Q: The target is a zinc-binding protein with this sequence: MTHHALPLIYSCSGCSNVAQLANSVAVEMSHNGLAEMSCIAGVGGGVKPLVRKAQSNRTIIALDGCILHCVKHCLANQGVAATHHMTLSELDMGLKKRNDTLYDDEVRDAVIQRIERQLVLSAK

The starting design is a 65-residue minibinder: GMSRAEIEKEFRDALALHLGIIKEAEARLKAGEDVKEAKRAIKRNRIIIMIDYLMFKDDMEALKQ

Folding the sequences together gives this model.
């Protein structure tokens, strides 16, 4: 492990299946030491220590559930561009969005795998 | 880093795997067997194929740089 701080990860916070997928990815990556999950509500609300953390030039992973891009917008309002941004509803474009069923852990793990690949590619 | 051939092979293998799972789940659905699980498997594997495709695109874009 290098001396650099872990990437920051920010998740959308809705009740939809795609928002819950975003949250489960962020939580899992944080618990496994792959990223540090920080509070998007604090960034959106202008809470100084959380805004300063977002502005600290760390690698930032931003997970939006839907095309409203609330996470991206919160960061942008504080002058922060995500290093890697995903809109998870785009993964399921051929199927209806549903609030009635959460995604399987296998889908969460596949999203994590892509994020890990992006982190490796950006480190080169 | 991976070569173009390795990147392409990784995607082809992942695609073949998940399409095979979908095909078997579609057969179960047609037969009325384990319908709920079959529908979940189809949905899950379609999403994973999309993720694999996005990883393939990420890898190919990195080769340009």
């Amino acid at each position: 492990m290098t001396h650099h701080a872990l990437p920051l990860i920010y998740s959308c916070s809705g009740c939809s299946n795609v928002a819950q997928l975003a949250n489960s990815v962020a939580v899992e990556m944080s618990h496994n030491g792959l990223a540090e999950m920080s509070c998007i509500a604090g960034v959106g609300g202008g809470v100084k220590p959380l805004v300063r953390k977002a502005q600290s030039n760390r690698t930032i992973i931003a997970l939006d559930g839907c095309i409203l891009h609330c996470v991206k917008h919160c960061l942008a309002n504080q002058g922060v561009a995500a290093t890697h941004h995903m809109t998870l509803s785009e993964l399921d474009m051929g199927l209806k969005k549903r609030n009635d069923t959460l995604y399987d852990d296998e889908v969460r793990d596949a999203v994590i795998q892509r994020i890990e690949r992006q982190l490796v590619l950006s480190a080169k | 880093g991976m070569s173009r051939a390795e990147i392409e092979k990784e995607f082809r293998d992942a695609l073949a795997l998940h399409l095979g799972i979908i095909k078997e789940a579609e057969a179960r659905l047609k037969a009325g067997e384990d319908v709920k699980e079959a529908k979940r498997a189809i949905k899950r594997n379609r999403i994973i194929i999309m993720i694999d495709y996005l990883m393939f695109k990420d890898d190919m874009e990195a080769l340009k740089q």

How does it sit on the target?

A: Mostly through its second helix. Binder I47, M50 and I51 cover a greasy patch around target L91, V107, A110 and V111. At one end, binder R40 and R44 meet the target's acidic D104 and E106. At the other, binder E10, D58 and D59 meet its basic R114 and R117. All structures and outcomes here are computed predictions, not measurements, and real binding may differ.

Q: Binder D59 lies against target R117 and forms a salt bridge with it. Would D59Y hurt the binder's grip?

A: Yes, it is predicted to weaken binding greatly. The variant cannot be placed reliably, perhaps because tyrosine offers the arginine no opposite charge.

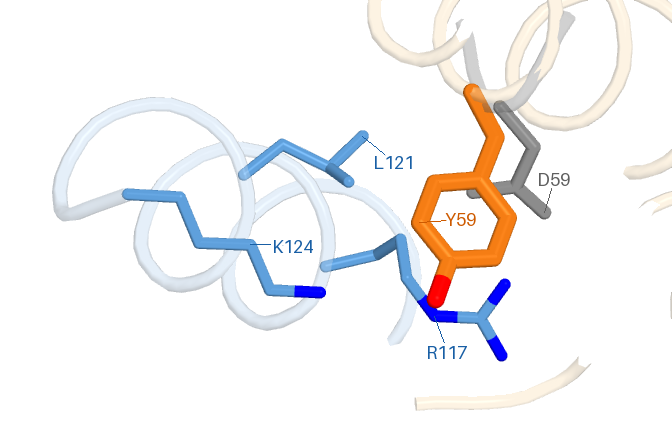
D59Y laid onto the earlier pose, with the old side chain gray, the new one orange, and target R117, L121 and K124 blue. These views use one predicted model apiece and draw its polar contacts as dashes; the text follows the consensus of the predictions, so the two can differ.

Q: Binder R44 rests on target D104 and E106 and pairs with their charges. Might R44A bind more poorly?

A: Yes, far poorer binding is expected, with no dependable arrangement. Alanine probably lacks both the reach and the charge this acidic spot calls for.

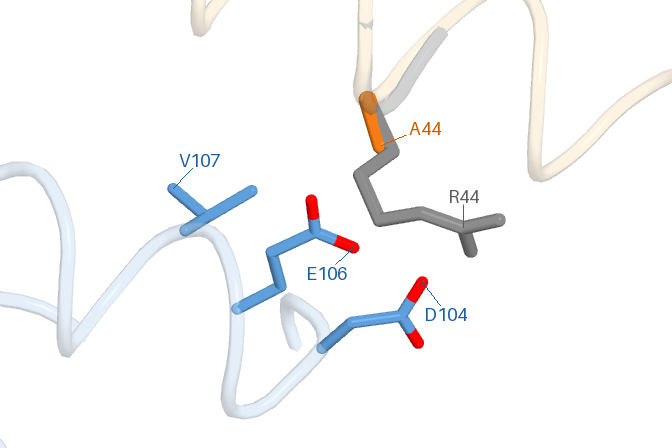
R44A on the earlier pose, with target D104, E106 and V107.

Q: Binder D58 forms a salt bridge with target R114. Is D58E an upgrade?

A: No, it's a large predicted downgrade, and placement becomes uncertain. The charge is unchanged, so the extra side-chain length may be the trouble.

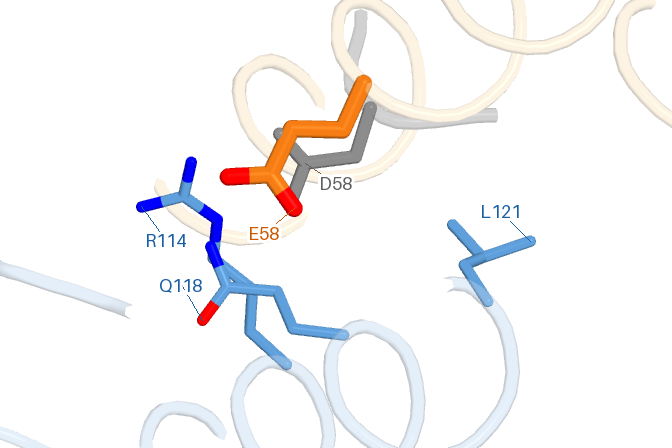
D58E on the earlier pose, with target R114, Q118 and L121.

Q: Binder I48 leans on target E106. Which way does I48K shift affinity?

A: Downward; predicted affinity drops steeply, and no clear complex emerges. Lysine beside glutamate sounds attractive, but isoleucine's compact, nonpolar fit may matter more here.

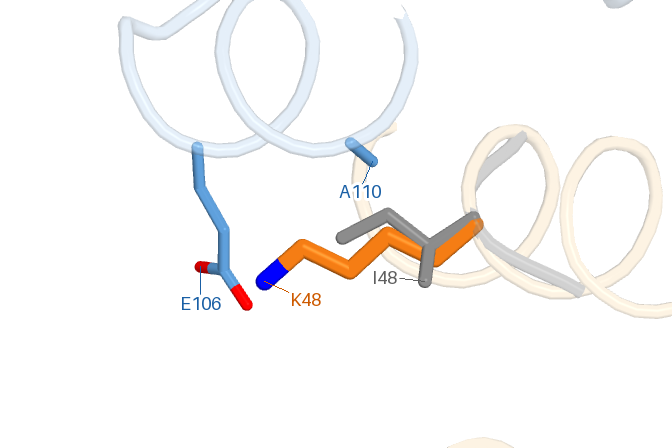
I48K on the earlier pose, with target E106 and A110.

Q: Binder K43 only grazes target D92, L95 and Y103. Does K43T make a weaker binder?

A: No, a stronger one is predicted, and it becomes the baseline, the design that further swaps build on. T43 just brushes target D92, while binder I47 gains contact with target L91. Replacing a loosely engaged lysine may let the nearby packing settle.

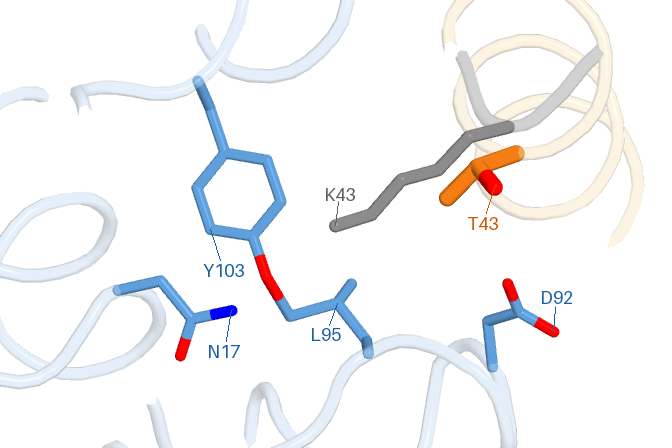
K43T, with target N17, D92, L95 and Y103.

Q: In the binder's first helix, L17 has no steady target contact and H18 skims target E106. In the model, do L17E and H18Y together tighten or loosen the complex?

A: They loosen the modelled complex severely, leaving its geometry unclear. A charge replacing leucine might disturb the binder's own fold, but the contacts don't explain the result or single out either swap.

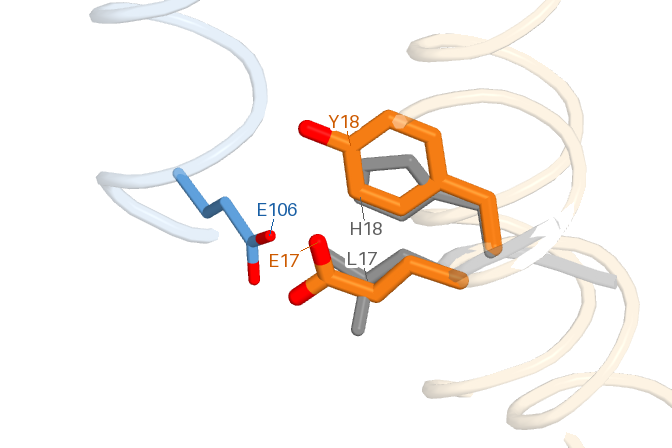
L17E and H18Y on the earlier pose, with target E106.

Q: Binder M55 lies across target Q113, R114 and R117. Would M55N hurt the grip?

A: Yes, it is expected to weaken binding. N55 hydrogen-bonds to target R114 and still touches R117, and binder I51 now reaches target R114. However, binder D59 and A62 lose their packing against target R117 and L121, respectively. The hydrogen bond apparently cannot replace methionine's broader coverage.

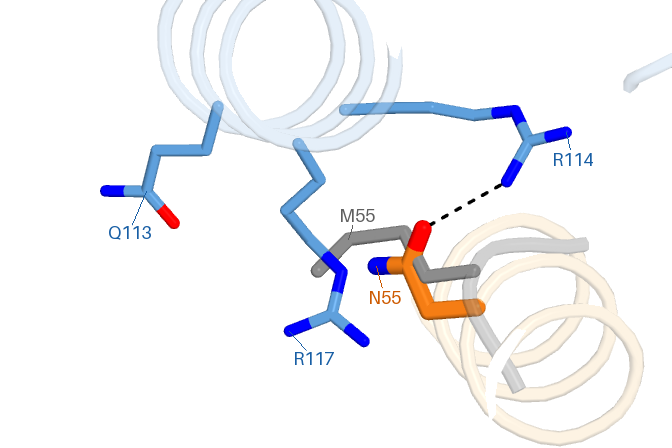
M55N, with target Q113, R114 and R117.

Q: Binder L54 presses against target R114, the salt-bridge partner of binder D58. Is L54V with D58E an upgrade over the baseline?

A: No, it's a major downgrade in the prediction, with no trustworthy placement. D58E already fared badly alone and could account for this, so valine's effect is unknown.

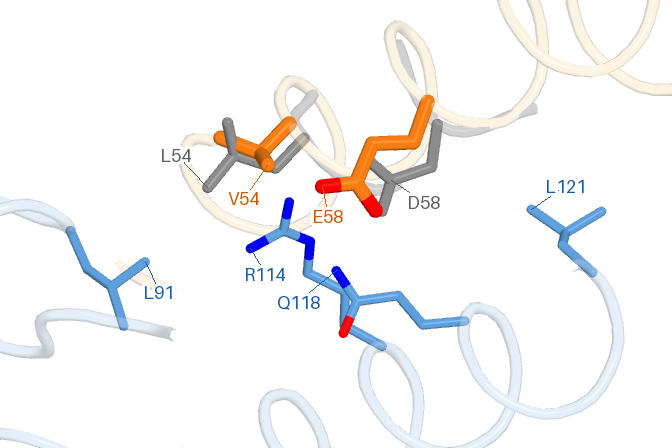
L54V and D58E on the earlier pose, with target L91, R114, Q118 and L121.

Q: Binder R46 pairs with target D92, as binder D58 does with target R114. Predict how R46Y plus D58Q shifts affinity.

A: Sharply downward, by the computation, and the binder finds no definite position. Each swap removes a charge from a salt bridge, so either could be responsible.

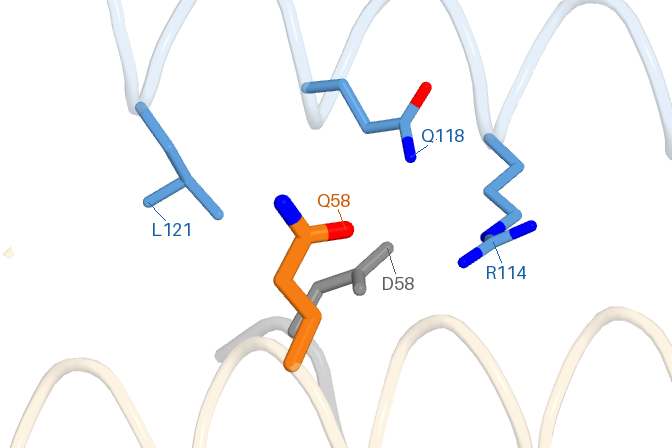
D58Q on the earlier pose, with target R114, Q118 and L121.

Q: Binder R40 bridges to target D104, and binder I51 nestles among target L91, A110 and V111. Do R40T and I51Y make a weaker binder?

A: Yes, much weaker in the model, with no settled fit. Threonine gives up the charge pair and tyrosine may crowd the greasy patch, though this step cannot separate those effects.

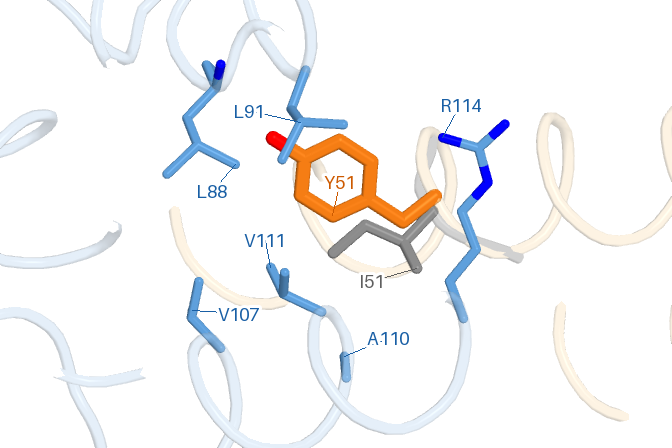
I51Y on the earlier pose, with target L88, L91, V107, A110, V111 and R114.

Q: Binder I21 makes no consistent target contact, while binder I47 touches target L91, D92, L95 and V107. Do I21K and I47R tighten or loosen the modelled complex?

A: They tighten it in the model, and both join K43T in the baseline. K21 forms a salt bridge with target E106. R47 keeps contact with target L91 and V107 and bridges to D92. Binder R46 trades its own bridge to target D92 for contact with L95, and binder I48 reaches target V107. Arginine plausibly suits this border, with a stem for the nonpolar surface and a charged tip for the acid, but the credit belongs to the pair of swaps.

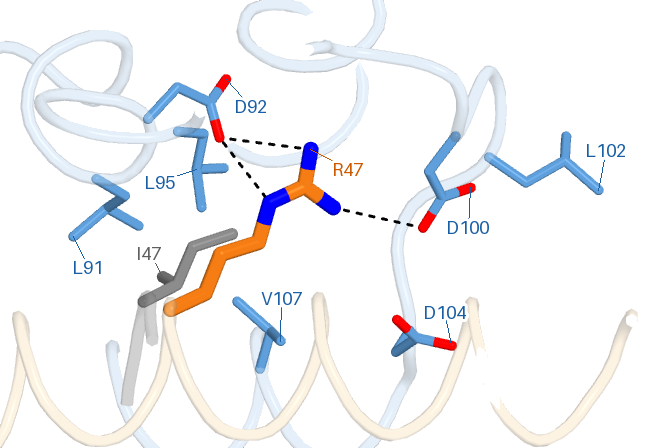
I47R, with target L91, D92, L95, D100, L102, D104 and V107.

Q: Binder R44 bridges to target D104 and E106 and also touches V107, while binder D59 still pairs with target R117. Might R44Y with D59W bind more poorly?

A: Yes, much poorer binding is expected, and the docking is unresolved. Aromatic bulk seems no substitute for charge pairs at opposite ends of the interface.

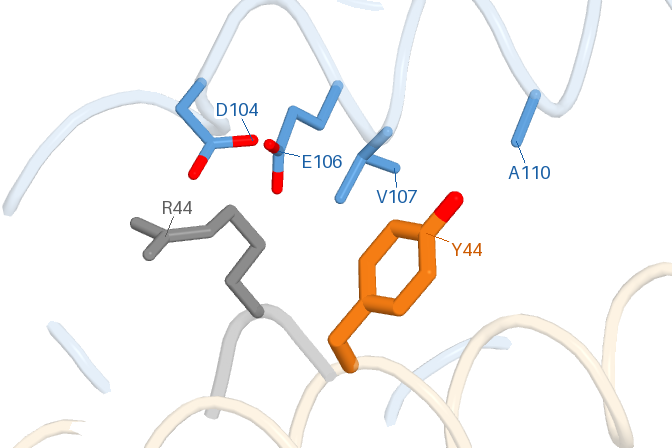
R44Y, with target D104, E106, V107 and A110.

Q: Binder M50 sits against target L91, and binder L54 against target R114. Is M50R with L54A an upgrade?

A: No, it's a steep predicted downgrade. R50 leaves target L91 to touch D92 and M93, forming a salt bridge with D92, and A54 still meets target R114. Binder R47 gains packing against target D92 and L95, while binder R46 loses its contact with that leucine. The added bridge probably fails to repay thinner nonpolar coverage, from either swap or both.

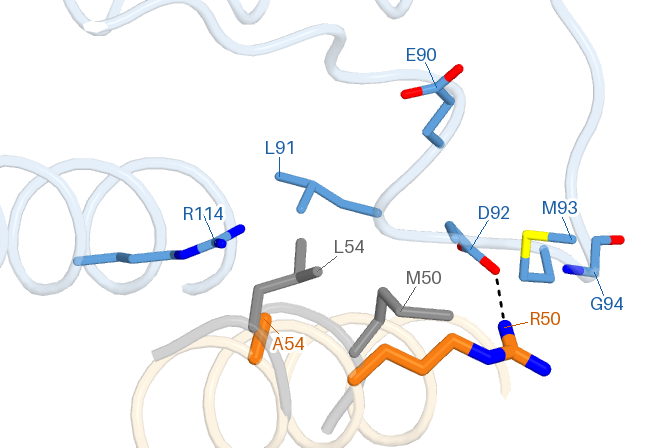
M50R and L54A, with target E90, L91, D92, M93, G94 and R114.

Q: Binder E10 pairs with target R117, and binder D58 pairs with target R114 while hydrogen-bonding to Q118. Do E10W and D58Q make a weaker binder?

A: Yes, a far weaker one is predicted, without a reliable bound arrangement. Both swaps remove acids facing target arginines, a likely cost that cannot be divided between them.

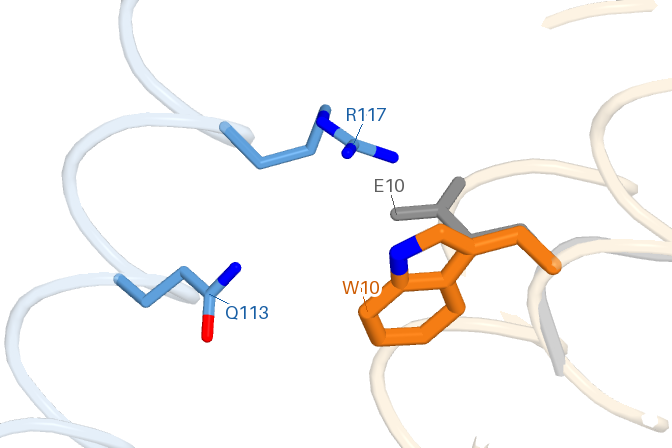
E10W on the earlier pose, with target Q113 and R117.

Q: Binder L54 rests along target R114. Would L54D alone hurt the grip?

A: Yes, modelled binding weakens greatly, and no convincing complex forms. An acid might seem a natural partner for arginine, but leucine probably supplies nonpolar contact that aspartate cannot.

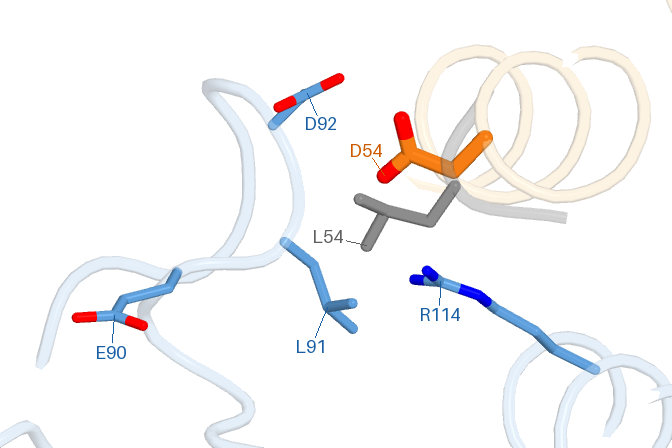
L54D, with target E90, L91, D92 and R114.

Q: Might L54R, replacing that same binder leucine beside target R114, bind more poorly?

A: Yes, far poorer binding is expected, again with uncertain placement. Repulsion from target R114 may contribute, but with both charges faring badly, losing leucine's greasy surface is the simpler inference.

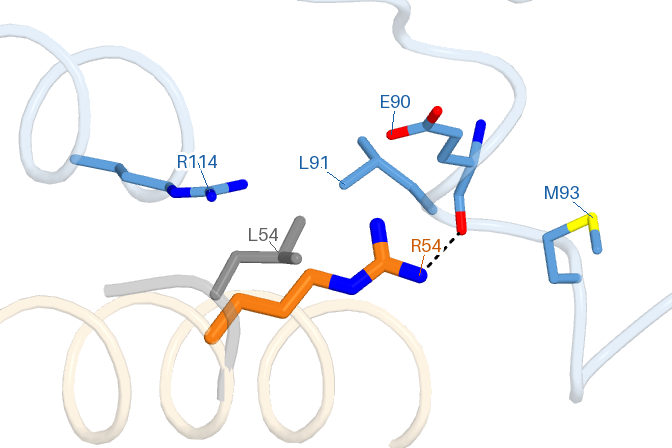
L54R, with target E90, L91, M93 and R114.

Q: Binder T43 now lightly brushes target L95, and binder D59 lies against target R117 in a salt bridge. Is T43R with D59E an upgrade over the baseline?

A: Yes, it's a predicted upgrade, and both swaps are kept. R43 forms a salt bridge with target D92. E59 retains the contacts with target R117 and also reaches L121, though binder M55 loses touch with that arginine. R43 may engage the acid as the original lysine did not, and glutamate adds reach without giving up charge. Neither swap's share is isolated.

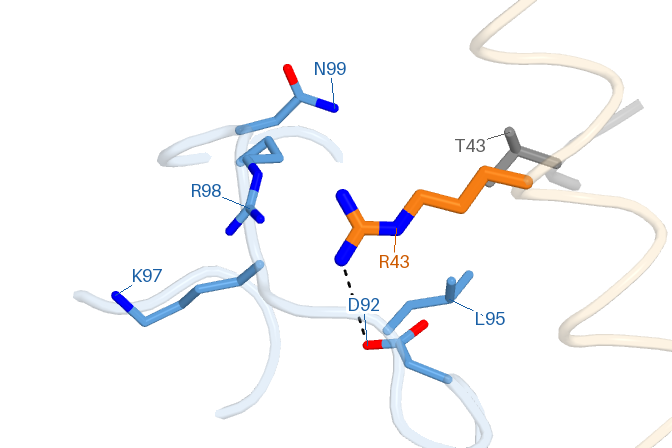
T43R, with target D92, L95, K97, R98 and N99.

Q: Which design comes out best overall?

A: The one carrying I21K, K43R, I47R and D59E relative to the start. It is predicted to bind far better, with a confidently modelled interface. Its sequence is: GMSRAEIEKEFRDALALHLGKIKEAEARLKAGEDVKEAKRAIRRNRRIIMIDYLMFKDEMEALKQ

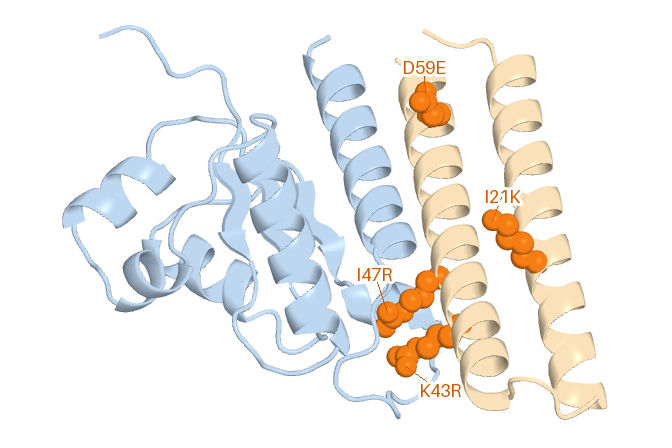
The whole final complex, with the target pale blue, the binder pale orange, and side chains that differ from the start as orange spheres.

Q: What does this target want from a binder?

A: The predictions favor a helix with a nonpolar middle and oppositely charged ends. In the middle, binder I48, M50 and I51 cover the surface around target L91, V107, A110 and V111, while binder L54 and M55 lie along target R114.

At the positive end, they favor binder R40 and R44 facing target D104, with R44 also meeting target E106, and binder R43 and R47 facing target D92. Binder K21 is less certain, since it arrives with R47 and its salt bridge is not among the final design's contacts. At the negative end, they favor binder E10 and E59 against target R117, and the short aspartate at binder 58 against target R114 and Q118.

They argue against lysine at binder 48, either charge at 54, asparagine at 55, a longer acid at 58, and stripping the charge from 44 or 59. Tyrosine at 51 and arginine at 50 are suspect too, though seen only alongside other swaps. Added charges appear to suit this target when they preserve the nonpolar packing beneath them.